Engineer: What surface does the binder cover? It is a nanobody, and its target is an RNase III inhibitor from Planctomycetaceae.

The target sequence is: MNLKLKFIHGDILDQPAEGLVCSGNVYLNMSGGVNGALLVRGGEALQRQLHQYLRDEGLKFVPPGYVMEIGPEPFAFRSIVYSVAIDGWYDSNIALAAETLTSALSIIKSRGCTSVNIPALATGYGKLSKQDFGVALRRVLSAREWGFELVNVVERNAYGLEEIQEGYRGEQE

The starting nanobody is: QLQLVESGGGLVQAGGSMRLSCAASRNLDDFPMGWHRQAPGKQRELVAKIFGSWTGYADSVKGRFTISRDNTKNTVYLQMNSLKVEDTAVYYCAALPPLDFEDYWGQGTQVTVSS

Predicted complex (target, then binder):
């Protein structure tokens, strides 16, 4: 089975795929970026699910690296994984991003998905560079055979997409 | 609204120890807290951070400095051991309230390490 890896300048919610990784924070809030688009298109249901989890567990926050499947209703995805690749200071690093993405993809794969959309985790409100996310992405995808047929890495900013690709290639200038 | 007051700074010999305190005007047990420092002519840099049970440190202070929190006193501490002359700086306490991108800072406390 040959993996098709695409780097797409566009809206992550407009790319057909079975799985969706979305960025998160330790407070399980949906704000800005992919989460903002999810709220606009799907209303408050996903936000309520995330906050209900905190209430049910008696938690004010979750640890960095935490992943949680949400929805997927009303969206066409089979699996949406809210993925916390930042700490409470919005800091991240390549290792945290890689471990978080690994955990998210494990869930998506466990749901039988063969295609997935991935954003640049930890690079919106988070302080990780797009290039460092590209490094994390290569680490994750090269560490094992995931069995995905299609991986879409989607970024709305053209310069940001180039930075992700640069980090992913890992090449000397 | 949120006020942070540092104390515990002063003069100390190299190799010595010192503990800084940061008292908050209200409960901060769910806020990210941290210590930064600024030496003369240099940019402010992170020293240590705490959020729940998670801590992080600048490489230059790992193994020598420890951040901790006492929620019953609304206070965050920085224990500084094996102090070096290059640790001389104004030390600032900072907090980042949940859902807020605006940092709160104390007034700073001077730490001077003499050789």
């Amino acid at each position: 089975m040959n993996l098709k890896l695409k780097f797409i300048h566009g809206d992550i919610l407009d790319q057909p795929a079975e799985g969706l990784v979305c960025s998160g924070n330790v407070y399980l809030n949906m704000s800005g970026g992919v989460n903002g688009a999810l709220l606009v298109r799907g209303g408050e249901a996903l936000q309520r699910q995330l906050h209900q989890y905190l209430r049910d567990e008696g938690l004010k926050f979750v640890p960095p690296g935490y992943v949680m499947e949400i929805g997927p209703e009303p969206f066409a995805f089979r699996s949406i994984v809210y993925s916390v690749a930042i700490d409470g200071w919005y800091d991240s690093n390549i290792a945290l991003a890689a471990e978080t993405l690994t955990s998210a993809l494990s869930i998506i794969k466990s749901r039988g998905c063969t295609s997935v959309n991935i954003p640049a985790l930890a690079t919106g409100y988070g302080k990780l560079s797009k290039q460092d996310f590209g490094v994390a992405l290569r680490r994750v995808l090269s560490a094992r055979e995931w069995g995905f047929e299609l991986v879409n890495v989607v970024e709305r900013n053209a310069y940001g997409l180039e930075e992700i690709q640069e980090g992913y290639r890992g090449e000397q200038e | 609204q949120l006020q942070l007051v540092e104390s515990g700074g002063g003069l100390v010999q190299a190799g010595g120890s010192m503990r800084l305190s940061c008292a908050a005007s209200r409960n901060l047990d769910d806020f990210p807290m941290g210590w930064h420092r600024q030496a003369p002519g240099k940019q402010r840099e992170l020293v240590a951070k705490i959020f729940g049970s998670w801590t992080g440190y600048a490489d230059s202070v790992k193994g020598r400095f420890t951040i901790s929190r006492d929620n019953t006193k609304n206070t965050v501490y920085l224990q500084m051991n094996s102090l070096k002359v290059e640790d001389t700086a104004v030390y600032y306490c900072a907090a980042l309230p949940p859902l807020d991108f605006e940092d709160y800072w104390g007034q700073g406390t001077q730490v001077t390490v003499s050789s």

Analyst: It covers a patch of loops rich in aromatic residues, including the target's Y27, F61, W89, Y90 and Y125. All three of the nanobody's binding loops, or CDRs, take part. There are salt bridges too, from binder D29 to target K60 and from binder K49 to target D87 and D91. Numbering runs sequentially along each chain and follows no antibody scheme. Every structure and change in binding here is a computed prediction, not a measurement.

Engineer: Binder I50, in CDR2, only grazes target W89. What does I50Y do?

Analyst: Predicted binding is much weaker than for the starting design, which remains the running best. The mutant has no reliable placement on the target, so there are no new contacts to read. Since isoleucine makes so little contact, the bulky tyrosine may be disturbing the nanobody's own packing.

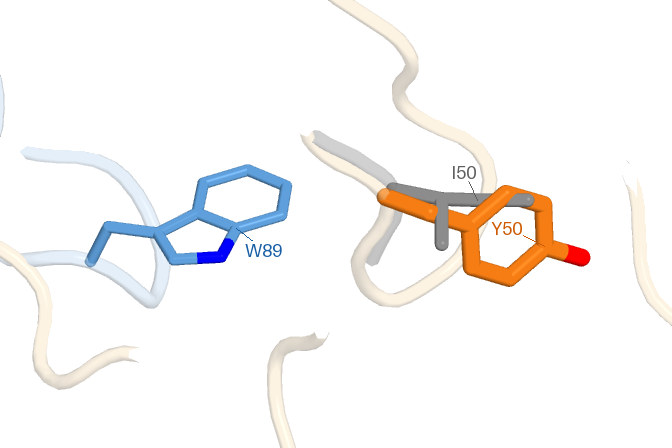
I50Y laid onto the earlier design's pose, with the old side chain in gray, the new one in orange and target W89 in blue. Dashes in these pictures mark polar contacts in a single prediction; the text goes by what most predictions agree on, which may be fewer bonds.

Engineer: In CDR3, L96 rests against target W89 and Y90. How does L96V fare?

Analyst: It is expected to reduce affinity, and the mutant's position on the target is uncertain. Valine is still hydrophobic but is a carbon shorter, so it probably cannot reach both rings as leucine does.

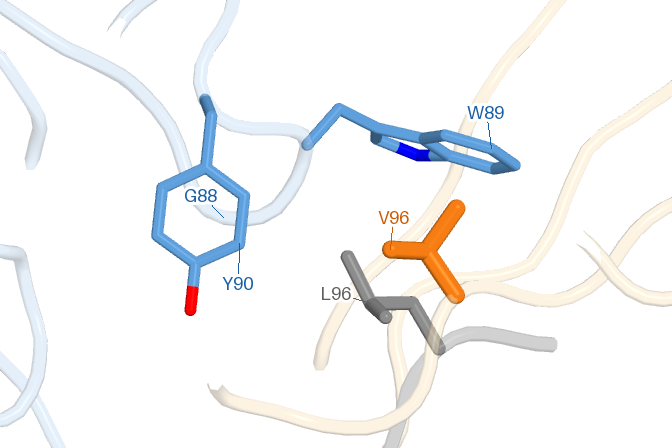
L96V beside target G88, W89 and Y90.

Engineer: D100, also in CDR3, has no consistent contact with the target. What about D100S?

Analyst: Predicted binding is stronger, and this mutant becomes the running best. S100 makes a backbone hydrogen bond to target Y90. Elsewhere, binder D30 gains a backbone hydrogen bond to target Y27, binder L99 settles against that same tyrosine, and binder W54 shifts from target P63 to D87. A small, uncharged residue may let CDR3 sit closer, with adjustments spreading across the interface.

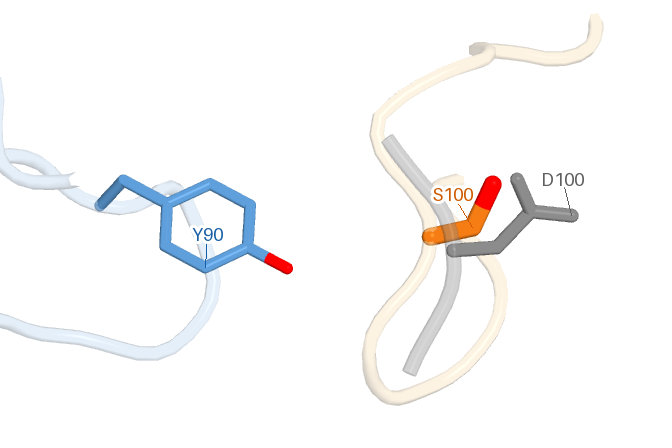
D100S with target Y90.

Engineer: G52 in CDR2 just brushes target F61. What happens with G52I?

Analyst: The mutation is predicted to impair binding relative to the running best. Isoleucine does pack against F61, while binder F51 meets target G88. However, binder W54 slips back from target D87 to P63, and binder D30 loses its hydrogen bond to target Y27. The added bulk seems to buy local contact at the expense of the wider fit.

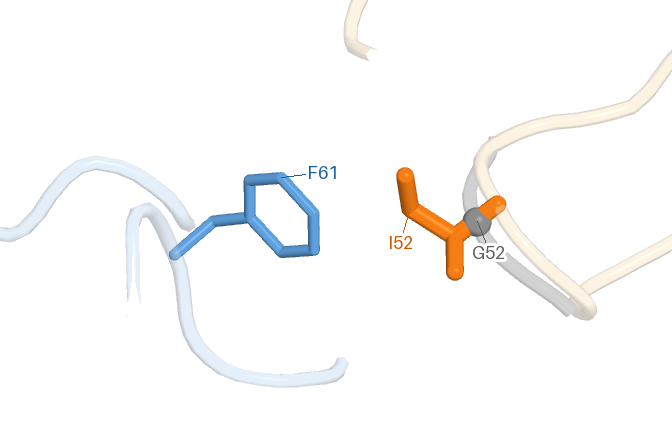
G52I next to target F61.

Engineer: Binder L99 lies against target Y27 and N29. How does the isomer swap L99I turn out?

Analyst: It is expected to reduce affinity sharply, and no dependable bound structure emerges. Isoleucine branches at the beta carbon, right beside the backbone, which may crowd this stretch of CDR3 even though the volume is unchanged.

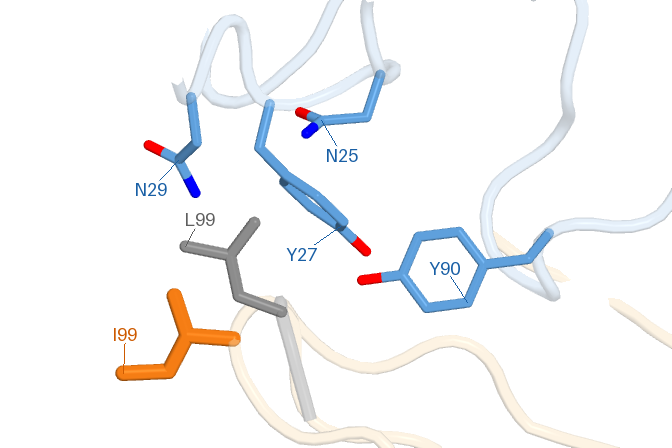
L99I among target N25, Y27, N29 and Y90.

Engineer: Binder S100 has that backbone hydrogen bond to target Y90. What does S100A give?

Analyst: Weaker predicted binding. Alanine keeps the backbone bond, but binder W54 loses contact with target D87. The bond alone therefore seems not to account for serine's advantage. Its hydroxyl may help shape the loop, though the contacts do not show how.

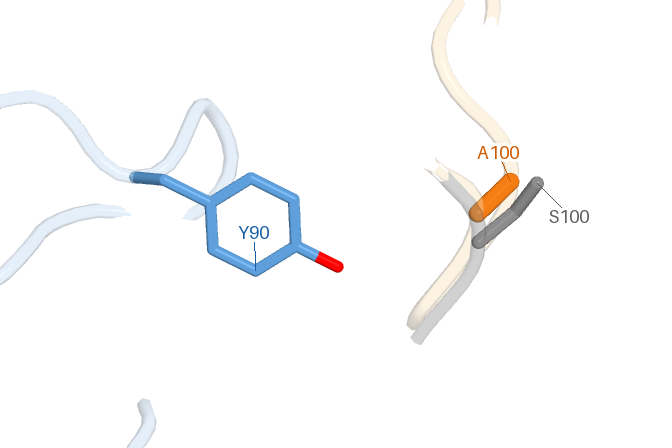
S100A beside target Y90.

Engineer: And S100G, at the same position next to target Y90?

Analyst: That is predicted to impair binding severely, leaving the complex poorly defined. Glycine allows many more backbone conformations, so CDR3 may no longer hold the shape that presents it to Y90.

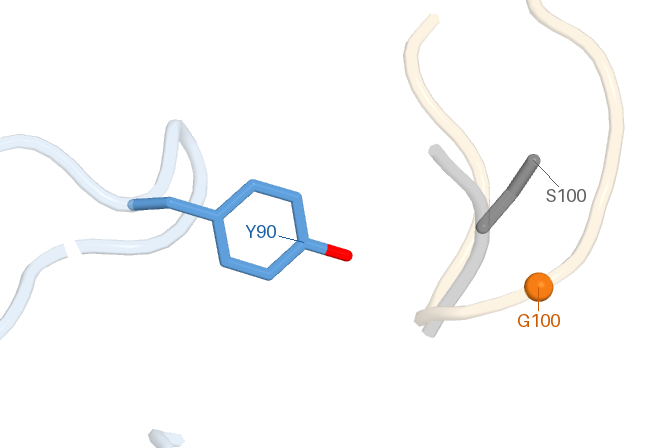
S100G shown with target Y90.

Engineer: Back at binder G52, with its faint contact to target F61, what does G52Q do?

Analyst: Predicted binding is far weaker, and the nanobody cannot be placed with confidence. Both a hydrophobic and a polar side chain lose to glycine here, which suggests that space is tight or that CDR2 needs a backbone turn that glycine makes easily.

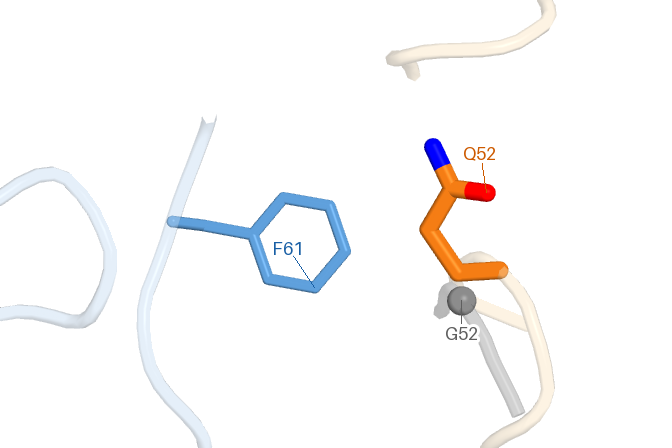
G52Q alongside target F61.

Engineer: What if binder S100, hydrogen-bonded through the backbone to target Y90, takes the mutation S100I?

Analyst: It is expected to reduce affinity greatly, and the bound arrangement is unresolved. A large, beta-branched side chain probably crowds the loop. With aspartate, alanine and glycine also behind serine, the position appears to suit something small, polar and neutral.

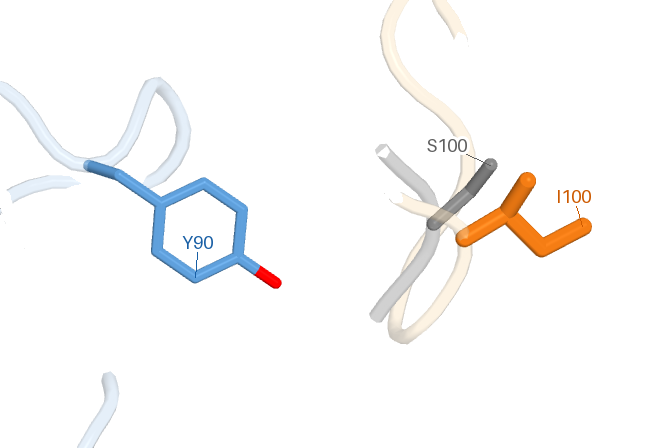
S100I near target Y90.

Engineer: How about L99Y, where the binder's leucine touches target Y27 and N29?

Analyst: Predicted binding is weaker. Tyrosine reaches the same residues, so the contacts alone do not explain the loss. Like leucine, it has no branch at the beta carbon, which may be why it costs less than isoleucine, while its flat ring may fit less snugly than leucine does.

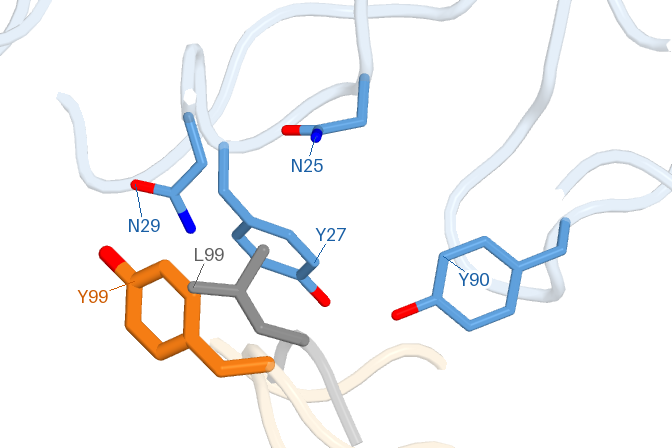
L99Y with target N25, Y27, N29 and Y90.

Engineer: Binder L96 spans target W89 and Y90. What comes of L96T?

Analyst: This mutation is predicted to impair binding heavily, with no trustworthy pose to inspect. Threonine has roughly valine's shape but replaces a methyl with a hydroxyl. It probably adds unwelcome polarity beside the aromatic rings to the same lack of reach.

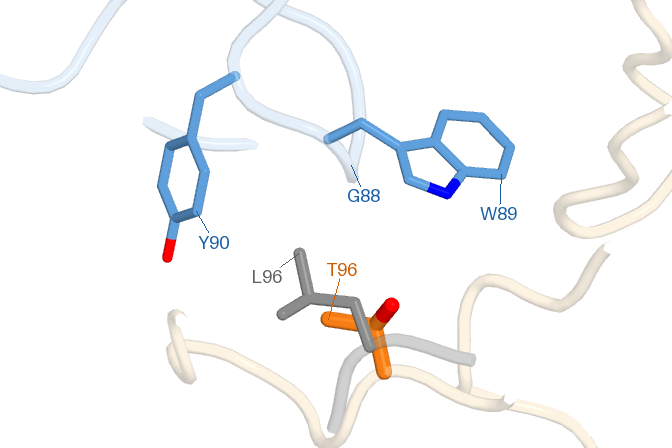
L96T near target G88, W89 and Y90.

Engineer: In CDR1, P32 sits against target G88 and W89. What is the effect of P32L?

Analyst: Much weaker predicted binding, and no clear docking position. Proline is compact and restrains the backbone, and a target glycine allows a very close approach. Leucine may both loosen CDR1 and hold the surfaces apart.

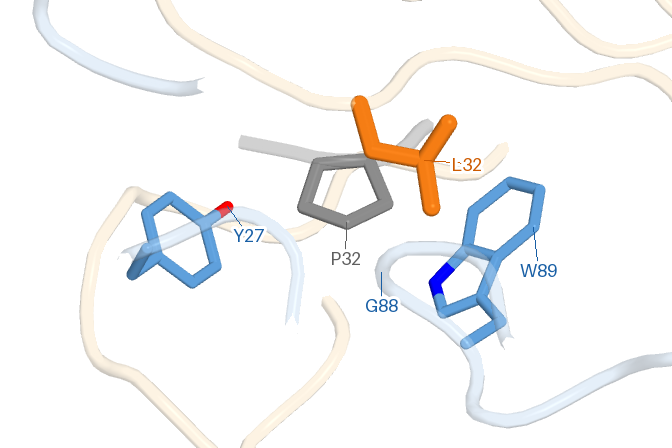
P32L beside target Y27, G88 and W89.

Engineer: A94, at the base of CDR3, makes only glancing contact with target W89. What does A94F do?

Analyst: It is expected to reduce affinity by a wide margin. The mutant's placement is too uncertain to give contacts. A phenyl ring plausibly takes up space needed by W89 or by the nanobody's neighbouring side chains, since light contact need not mean spare room.

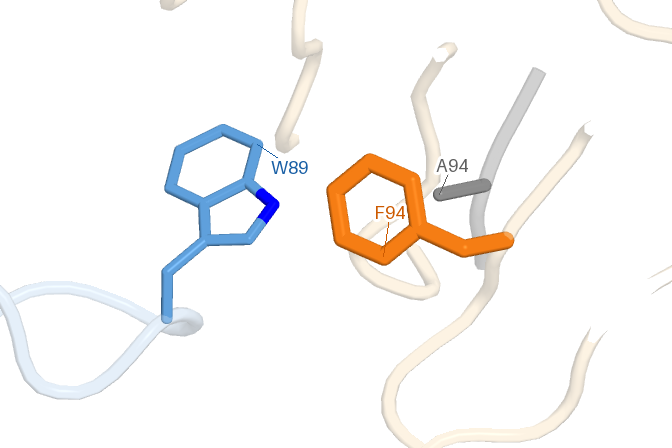
A94F with target W89.

Engineer: F101 in CDR3 leans on target Y90 and Y125. How does F101R compare?

Analyst: Predicted binding is essentially unchanged, and the running best keeps phenylalanine. Arginine loses the Y90 contact but still lies against Y125. Its long chain and flat, charged tip can both pair well with an aromatic ring, which may offset the loss.

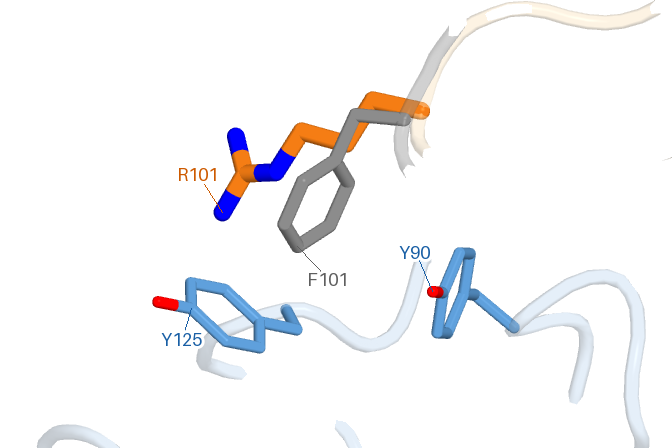
F101R next to target Y90 and Y125.

Engineer: In the running best, F51 of CDR2 contacts target V26, Y27 and F61. What happens with F51L?

Analyst: Predicted binding is much stronger, so F51L joins D100S in the running best. Leucine keeps V26 and F61 and gives up Y27. No added contact explains the gain. One reading is that the rigid ring is too large for this hydrophobic spot, and leucine fills it with less strain.

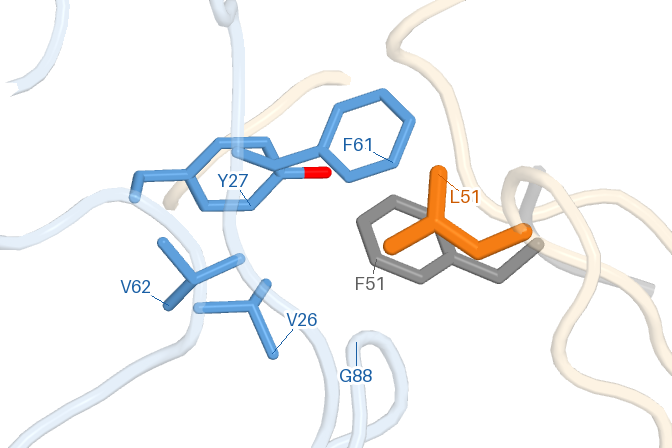
F51L among target V26, Y27, F61, V62 and G88.

Engineer: D103 in CDR3 is only marginally in contact with target W89. What about D103A?

Analyst: It is expected to enhance affinity and is carried into the running best. A103 packs against W89, as binder A94 now does, and binder M33 regains a backbone hydrogen bond to W89 that the starting design also has. Removing a carboxylate, which is costly to shield from water, probably lets the tryptophan settle into more hydrophobic surroundings.

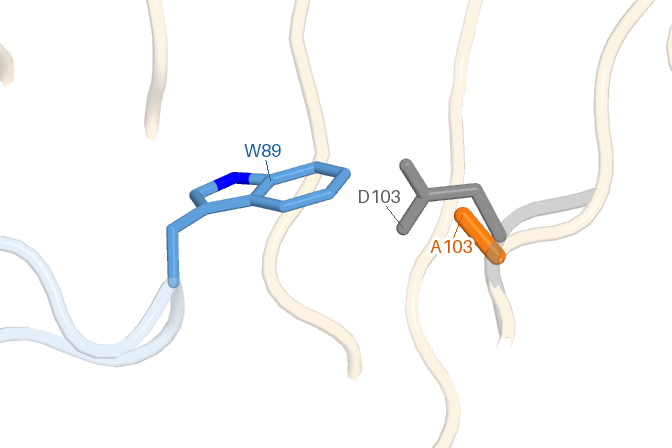
D103A beside target W89.

Engineer: Binder L51 now rests on target V26 and F61. What does L51V do?

Analyst: It is predicted to impair binding greatly, so leucine stays. Valine keeps F61 and picks up target G88, but loses V26. It seems too short to bridge the patch, which would put leucine at a favorable size between valine and phenylalanine.

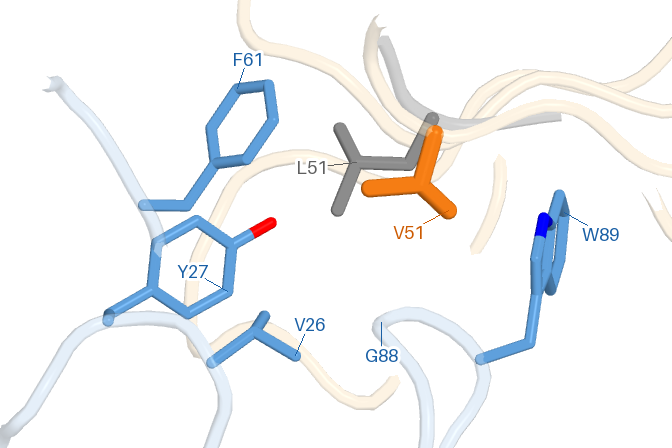
L51V with target V26, Y27, F61, G88 and W89.

Engineer: Which design comes out best overall?

Analyst: The one carrying F51L, D100S and D103A. Its predicted binding is much stronger than that of the starting design, and its interface is modelled with confidence.

Its sequence is: QLQLVESGGGLVQAGGSMRLSCAASRNLDDFPMGWHRQAPGKQRELVAKILGSWTGYADSVKGRFTISRDNTKNTVYLQMNSLKVEDTAVYYCAALPPLSFEAYWGQGTQVTVSS

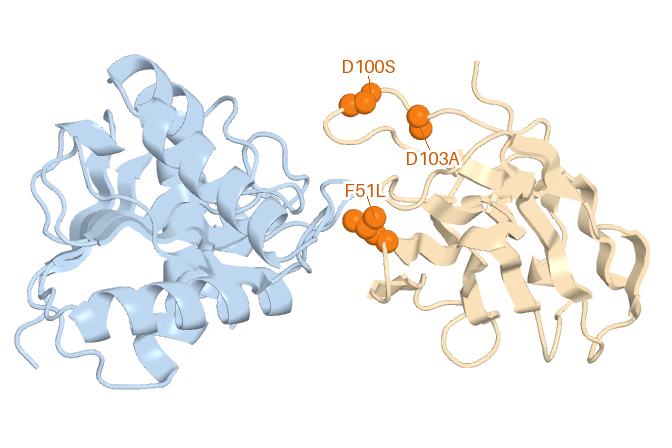
The whole final complex, with the target in pale blue, the binder in pale orange and the side chains changed by F51L, D100S and D103A as orange spheres.

Engineer: So what does this target want from a binder?

Analyst: The predictions favor a close, mostly hydrophobic fit around target W89 and Y90. On the binder, that means a compact proline at 32, alanines at 94 and 103, and leucine's reach at 96. Backbone hydrogen bonds accompany this packing, from binder M33 to W89 and from binder L99 and S100 to Y90, with small, neutral serine preferred at 100.

Nearby, they favor leucine at binder position 51 against target V26 and F61, glycine at 52, and leucine at 99 against target Y27 and N29. Binder position 101 accepts either phenylalanine or arginine against target Y125. The salt bridges from binder D29 and K49 persist, though no mutant tests their worth.

The predictions argue against added bulk at binder positions 32, 50, 52 and 94, beta-branched replacements for the leucines at 51, 96 and 99, aspartate at 100 or 103, and glycine or isoleucine at 100. On these aromatic loops, they favor side chains of matching length and shape over ones that are simply larger.